# Nanobody substitutions against a bacterial SPOR domain-containing protein

Target, a bacterial SPOR domain-containing protein: MPDTSKIINGKKFMWDFVIYESKKEAQDLMQKFKDDGFEVELIEEENKYLLYTRRVVTEIVVEGEAPV

Starting nanobody binder, numbered sequentially along the chain: EVQLQASGGGLVQAGGSLRLSCAASGSTDNIYVRAWYRQSPGKERELVAKSARLVIRYADSVKGRFTISNDAAKNTVDLQMNSLKPEDTAVYYCNAIVVLESDDYDDVYDVWGQGTQVTVSS

Folding the sequences together gives this model.
């Protein structure tokens, strides 16, 4: 079955747990992931498509803010 | 730590409707997938509906009749079952896939709720 994670360009990416049979569908979802703050890589395996995602980490400045 | 509690099963006549609910508790921020499976006597457990972050998938046998939905405020995933048929009779199980990320290796595991019986009479 697909690997749950992969190292791509030295960064760890996680499978989105969906197997796409259409490249177009996978590309549409790639864009949605990117809009939601992820780096995304499309990988073709055995005539299926996989999306591996990584959340872009932003330095968080927490000053004077109460948690919640 | 993630725990799942399924509810909503029962007896209904063919053509009727039921709504199953699966409440999640514990460390729910690490849930990547929420799903409903079912198992009839003498058969293997089968996927009914799957909600994976941005994508929803259904078994062909339930498309157009069943709808999976998430309620983040209540931390539930529901399965609305319409136009029920006798062949939908099964024990329904909710499932979550939890991912605990680490530098070198991720812990990936399933969590299962108790089954809830759905019986559809003809």
């Amino acid at each position: 079955m697909p690997d749950t994670s992969k190292i791509i360009n030295g960064k760890k990416f996680m499978w989105d747990f969906v197997i796409y049979e259409s490249k177009k569908e996978a590309q549409d979802l790639m864009q949605k992931f990117k809009d939601d703050g992820f780096e995304v890589e499309l990988i073709e395996e055995e005539n299926k498509y996989l999306l591996y995602t990584r959340r872009v980490v932003t330095e968080i400045v927490v000053e004077g803010e109460a948690p919640v | 730590e993630v725990q799942l509690q399924a509810s909503g099963g029962g007896l209904v006549q063919a053509g009727g409707s039921l709504r199953l609910s699966c409440a999640a508790s514990g460390s729910t921020d690490n849930i990547y997938v929420r799903a409903w499976y079912r198992q009839s006597p003498g058969k293997e457990r089968e996927l009914v509906a799957k909600s994976a972050r941005l994508v929803i998938r259904y078994a062909d046998s339930v498309k157009g009749r069943f709808t999976i939905s998430n309620d983040a405020a209540k931390n539930t995933v529901d399965l609305q079952m319409n136009s029920l048929k006798p062949e939908d009779t099964a024990v329904y199980y909710c499932n979550a896939i939890v991912v605990l990320e680490s530098d070198d290796y991720d812990d990936v595991y399933d969590v299962w709720g108790q089954g809830t019986q759905v019986t559809v009479s003809s």

All structures and binding changes were predicted computationally, and none was confirmed by measurement.

## Design 1: valine 99 to phenylalanine and aspartate 106 to asparagine

Computed against the starting sequence, the first template, this CDR3 pair was negative for binding. Binder Val99 had packed against target Phe17, while binder Asp106 had hydrogen-bonded to target Ser5, formed a salt bridge with Lys12 and touched Met14. The variant could not be placed reliably. Added bulk, lost charge or both may have been responsible, and neither substitution was kept.

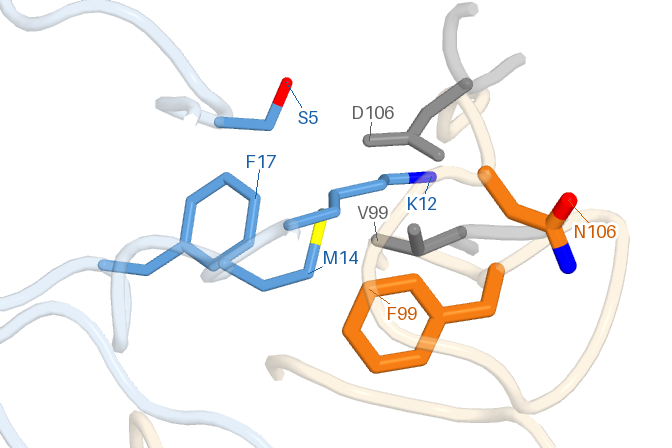
Valine 99 to phenylalanine and aspartate 106 to asparagine on the earlier pose, with old side chains gray, new ones orange and target Ser5, Lys12, Met14 and Phe17 blue. Here and below, any dashes link polar atoms that lie close in one sampled model; the text goes by what most predictions agree on, which may be fewer bonds.

## Design 2: tyrosine 105 to aspartate

The model indicated essentially unaltered binding. Neither residue made lasting contact with the target from this CDR3 position, which probably explained why a charge could replace an aromatic ring. The template kept Tyr105.

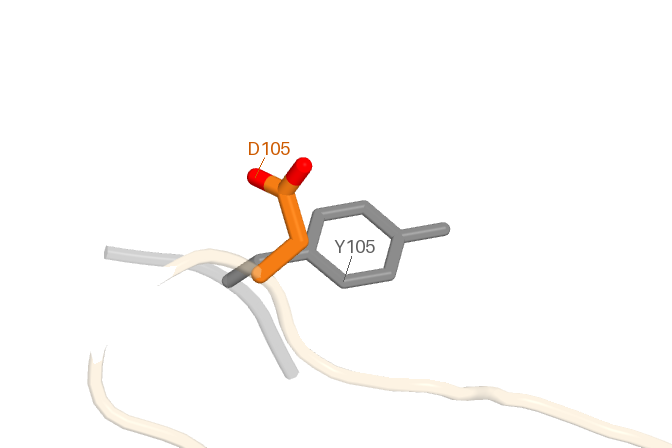
Tyrosine 105 to aspartate, with no target residue close enough to draw.

## Design 3: valine 99 to alanine

Carrying Ala99, the binder was predicted to attach less firmly. Valine had rested against target Phe17, whereas alanine gave no dependable pose. A lone methyl group was probably too small to cover that ring, and Val99 stayed.

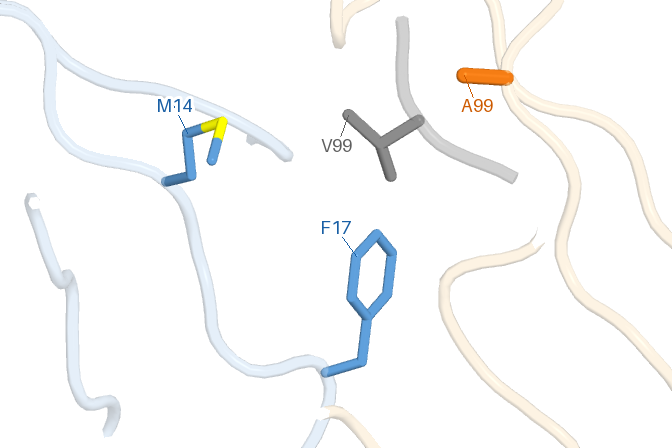
Valine 99 to alanine beside target Met14 and Phe17.

## Design 4: leucine 54 to isoleucine

The variant's predicted affinity stayed about level with the template's. In CDR2, Leu54 had touched target Phe33, and isoleucine reached target Lys32 as well. Binder Val55 gained contact with target Phe33, while binder Val108 lost target Phe17. The similarly sized hydrophobic side chains seemed interchangeable, and leucine was retained.

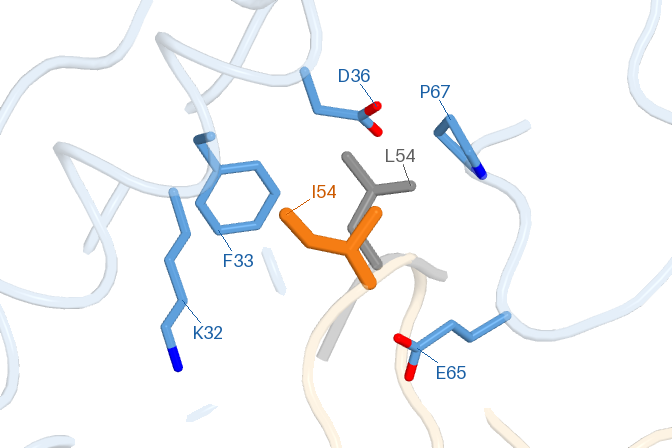
Leucine 54 to isoleucine near target Lys32, Phe33 and Asp36, with the old binder laid onto the new pose.

## Design 5: valine 33 to serine and valine 108 to isoleucine

Modelled binding trailed that of the template. Both binder valines had contacted target Phe17, with Val108 also meeting target Thr4, and the variant had no well-defined pose. A polar serine or a larger isoleucine could have disturbed the packing around the ring, but this pair could not separate the two effects. Both were dropped.

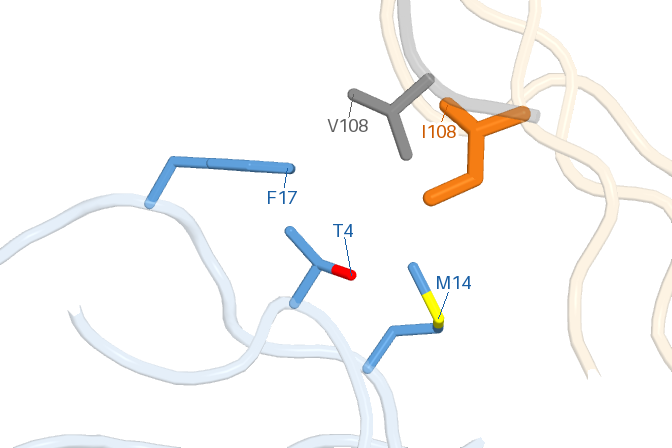
Valine 108 to isoleucine beside target Thr4, Met14 and Phe17.

## Design 6: leucine 54 to glycine and isoleucine 97 to phenylalanine

Affinity was estimated to be lower than the template's. Binder Leu54 had lain against target Phe33, and binder Ile97 against target Phe17. The variant's placement was uncertain. Glycine removed a hydrophobic side chain and phenylalanine may have caused crowding, so either could have contributed. The template was unchanged.

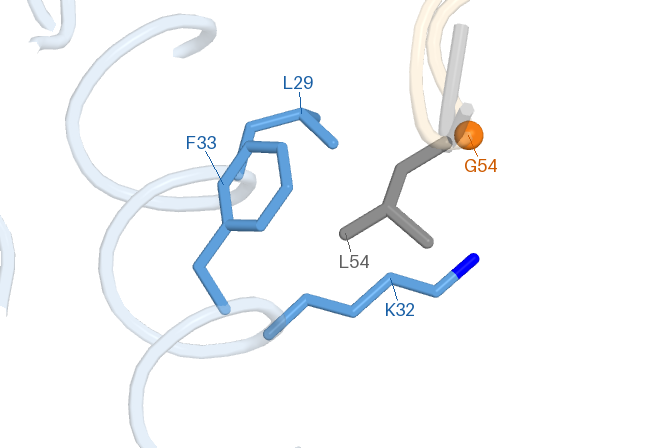
Leucine 54 to glycine beside target Leu29, Lys32 and Phe33.

## Design 7: alanine 52 to serine

The computed outcome was flat for binding. Binder Ala52 had only grazed target Asp16, Phe17 and Val18, whereas serine hydrogen-bonded to the Asp16 backbone. Binder Arg53 gained contact with target Phe38, and binder Val108 lost target Phe17. The new bond may only have repaid the cost of taking a hydroxyl out of water. Ala52 stayed.

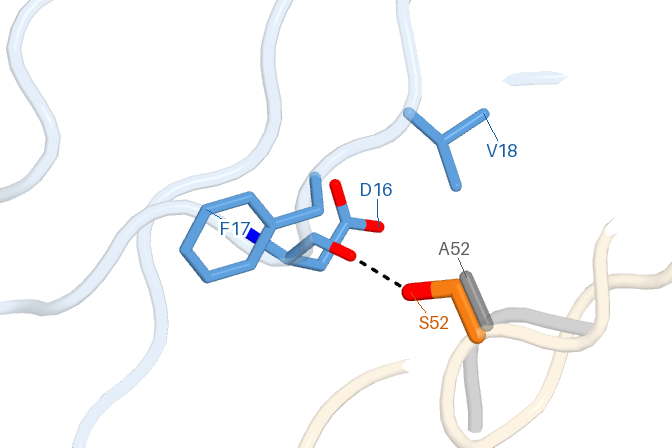
Alanine 52 to serine beside target Asp16, Phe17 and Val18.

## Design 8: valine 33 to serine

The model indicated impaired binding. With the CDR1 valine that had touched target Phe17 replaced, no reliable pose emerged, suggesting that a small polar side chain suited the ring poorly. Serine alone could therefore account for the decline in design 5, leaving the effect of binder Ile108 unknown. Val33 was retained.

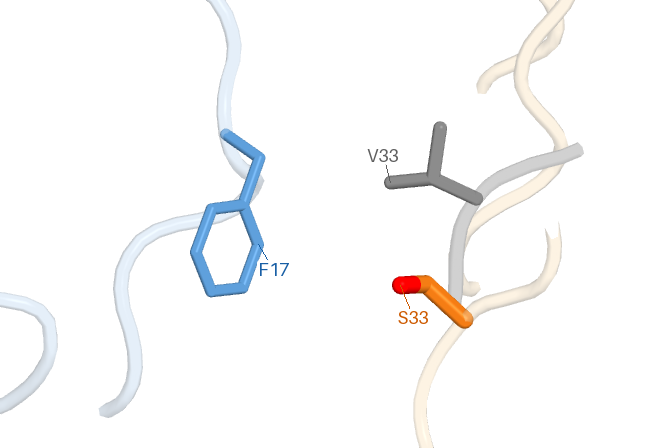
Valine 33 to serine beside target Phe17.

## Design 9: aspartate 103 to glutamate

With Glu103, the binder was expected to attach about as firmly as before. Neither acidic side chain engaged the target consistently, so extra length apparently offered nothing at this CDR3 position. The substitution was not adopted.

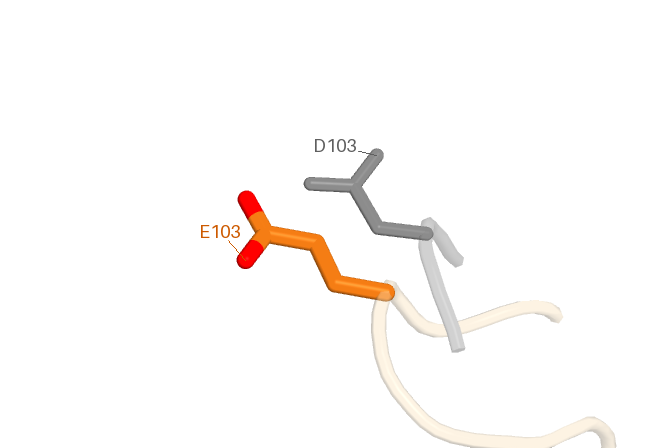
Aspartate 103 to glutamate, with no target residue close enough to draw.

## Design 10: tyrosine 32 to arginine

Predicted affinity rose above the template's. Binder Arg32 packed against target Phe17, as tyrosine had, and binder Arg53 gained contact with target Phe38. Arginine can lay its positive charge over an aromatic face, so a cation–π interaction was one possible explanation. This variant became the template.

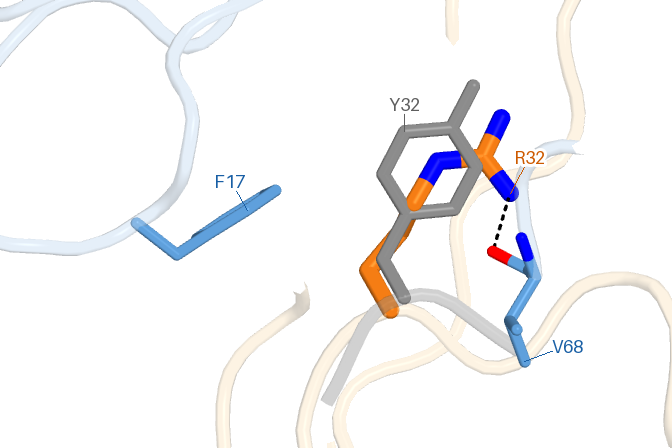
Tyrosine 32 to arginine beside target Phe17 and Val68.

## Design 11: valine 33 to phenylalanine

Modelled binding fell far behind that of the template. Binder Val33 had fitted against target Phe17, but the aromatic replacement yielded no trustworthy pose. Together with the serine result, this suggested a tight hydrophobic space with no room for another ring. Valine stayed.

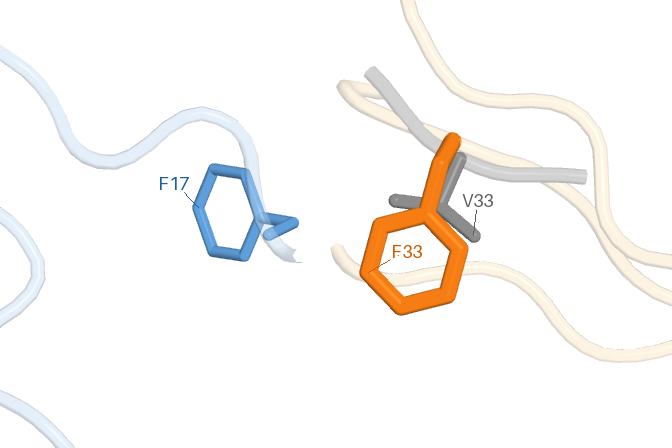
Valine 33 to phenylalanine beside target Phe17.

## Design 12: serine 102 to threonine

Affinity was estimated to be close to the template's. In this comparison, both binder residues merely brushed target Lys12, so the added methyl group seemed to have little to act on. Ser102 was kept.

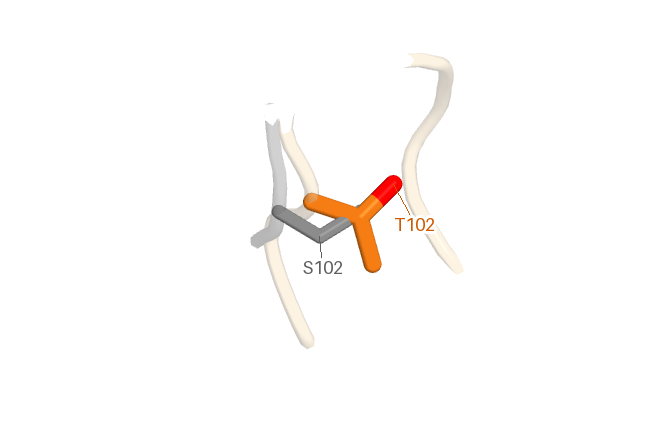
Serine 102 to threonine, with no target residue close enough to draw.

## Design 13: lysine 50 to arginine

Computed against the template, the substitution was positive for binding. Binder Arg50 preserved lysine's hydrogen bond to the backbone of target Phe17. Binder Arg57 gained a hydrogen bond to the backbone of target Ile19, while binder Asp106 lost contact with target Met14. The broader guanidinium group may have settled CDR2 more favorably along the target backbone. Arg50 joined Arg32 in the template.

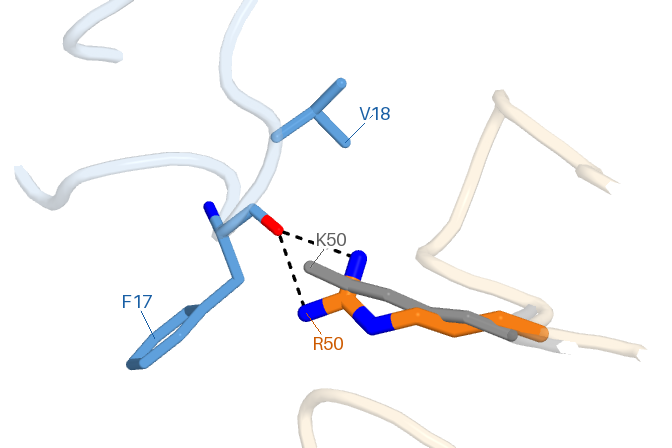
Lysine 50 to arginine beside target Phe17 and Val18.

## Design 14: arginine 57 to tryptophan and serine 102 to threonine

The model predicted weaker binding for this pair. Binder Arg57 had bonded to the backbone of target Ile19 and formed a salt bridge with target Glu25, whereas the uncharged tryptophan found no stable contact. Binder position 102 still only skimmed target Lys12. Since Thr102 alone had been neutral on the previous template, losing arginine was the likelier cause. Neither substitution was kept.

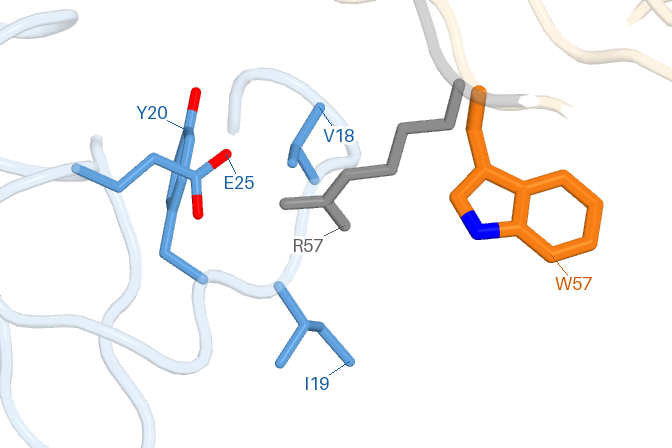
Arginine 57 to tryptophan beside target Val18, Ile19, Tyr20 and Glu25.

## Design 15: arginine 53 to phenylalanine

Carrying Phe53, the binder was predicted to attach with similar firmness. Binder Arg53 had touched target Phe33 and Phe38 while sitting near the like charge of target Arg55. Phenylalanine met target Phe33 and Asp36 instead. Binder Asp106 regained target Met14, but binder Leu54 lost target Phe33. Relief of repulsion may have been offset by altered packing, and Arg53 remained.

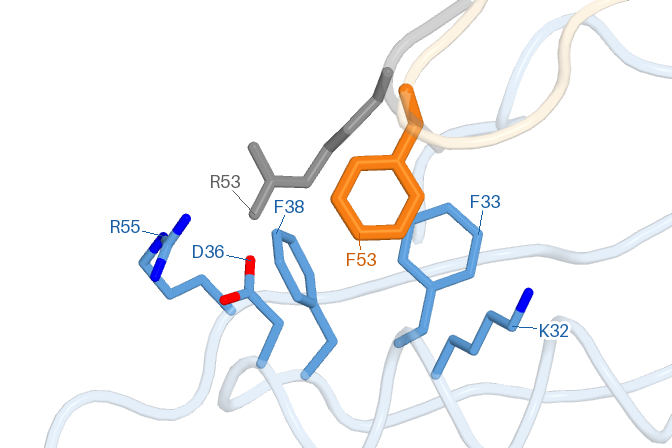
Arginine 53 to phenylalanine beside target Phe33, Asp36, Phe38 and Arg55.

## Design 16: leucine 54 to isoleucine

On the updated template, predicted affinity again stayed about level. Contacts at binder position 54 shifted from target Lys32 and Phe33 to target Leu29 and Lys32. Binder Asp106 picked up target Met14, and binder Val55 lost target Tyr20. Moving the side-chain branch seemed only to redistribute packing, so isoleucine was not adopted.

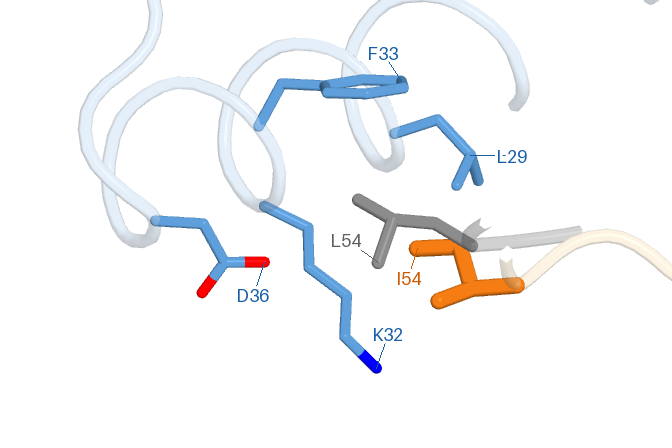
Leucine 54 to isoleucine beside target Leu29, Lys32, Phe33 and Asp36.

## Design 17: valine 33 to alanine

Computed binding trailed the template's by a wide margin. The binder could not be positioned with confidence once valine's contact with target Phe17 was trimmed away. Smaller, polar and larger replacements had all fared worse, suggesting a need for valine's size and shape. The contacts did not explain why the drop exceeded serine's on the starting template. Val33 stayed.

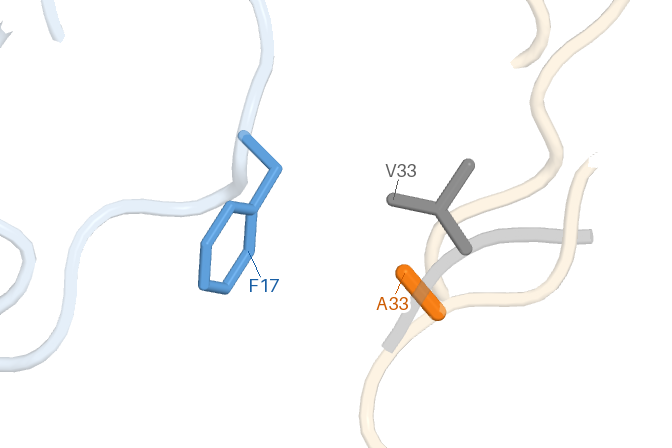
Valine 33 to alanine beside target Phe17.

## Design 18: leucine 54 to tyrosine

Affinity was estimated to be higher than the template's. Binder Tyr54 kept leucine's contacts with target Lys32 and Phe33, reached target Leu29 and hydrogen-bonded to target Asp36. Binder Asp106 also regained target Met14. The ring probably covered more of the helix than leucine or isoleucine could, while its hydroxyl gave the carboxylate a partner. Tyr54 entered the template.

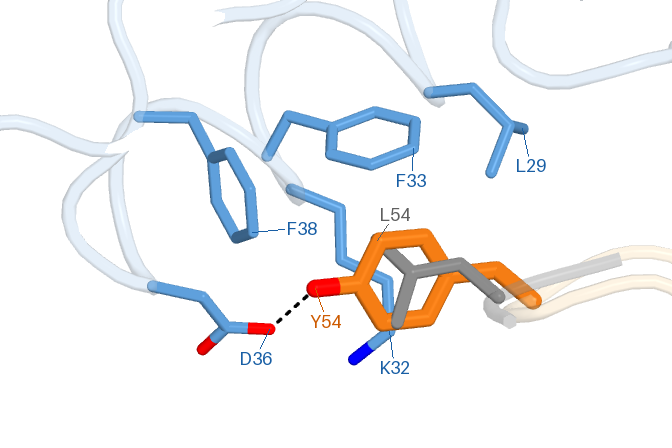
Leucine 54 to tyrosine beside target Leu29, Lys32, Phe33 and Asp36.

## Design 19: arginine 53 to glycine and glutamate 101 to tyrosine

The computed outcome for this pair was positive for binding. Binder Gly53 gave up arginine's packing against target Phe33 and Phe38 and only grazed target Asp16 and Phe33, but it removed the positive charge near target Arg55. Binder Tyr101 traded glutamate's salt bridge with target Lys12 for packing against target Ser5 and Lys12, and kept the Met14 contact.

Elsewhere, binder Arg32 gained a hydrogen bond to the backbone of target Trp15, and binder Ala52 packed against target Phe17. Binder Asp106 gained a hydrogen bond to target Thr4 but lost Met14, and binder Val108 lost target Phe17. Reduced repulsion, broader aromatic packing or both may have helped, as neither substitution was tried alone. Both were carried forward.

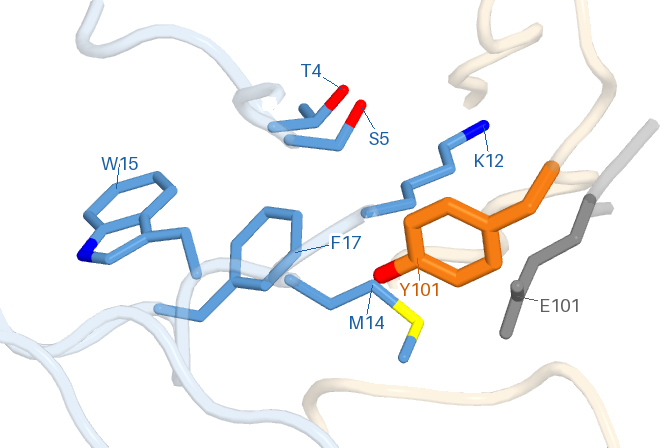
Glutamate 101 to tyrosine beside target Ser5, Lys12 and Met14.

## Final design

The best design combined Arg32, Arg50, Gly53, Tyr54 and Tyr101. It was predicted to bind far better than the starting nanobody, with a confidently modelled interface.

Final sequence: EVQLQASGGGLVQAGGSLRLSCAASGSTDNIRVRAWYRQSPGKERELVARSAGYVIRYADSVKGRFTISNDAAKNTVDLQMNSLKPEDTAVYYCNAIVVLYSDDYDDVYDVWGQGTQVTVSS

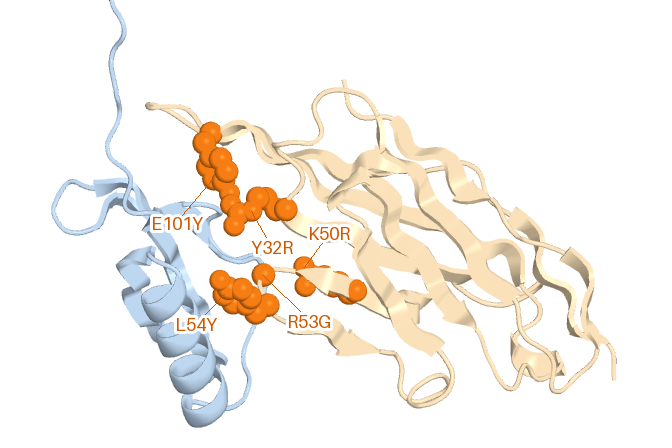
The final complex, with the target pale blue, the binder pale orange and side chains that differ from the start as orange spheres.

## What the predictions favored

The predictions favored a close fit around target Phe17, supplied by binder Val33, Ala52, Ile97 and Val99, with arginine preferred over tyrosine at position 32. Binder Arg32, Arg50 and Arg57 donated hydrogen bonds to the target backbone at Trp15, Phe17 and Ile19, respectively, and Arg57 also paired with target Glu25.

Along the target helix, the preferred binder residue at position 54 was tyrosine, whose hydroxyl reached target Asp36. Beside it, the hydrophobic binder Val55 covered target Val18, Tyr20 and Leu29. Near target Ser5 and Lys12, the best model used the acidic binder Asp106 and aromatic Tyr101, the latter favored in combination with Gly53.

Substitutions tried at binder positions 102, 103 and 105 made little difference. The predictions argued against changing the size or polarity of binder Val33, shrinking Val99 or replacing Arg57 with a bulky, uncharged ring.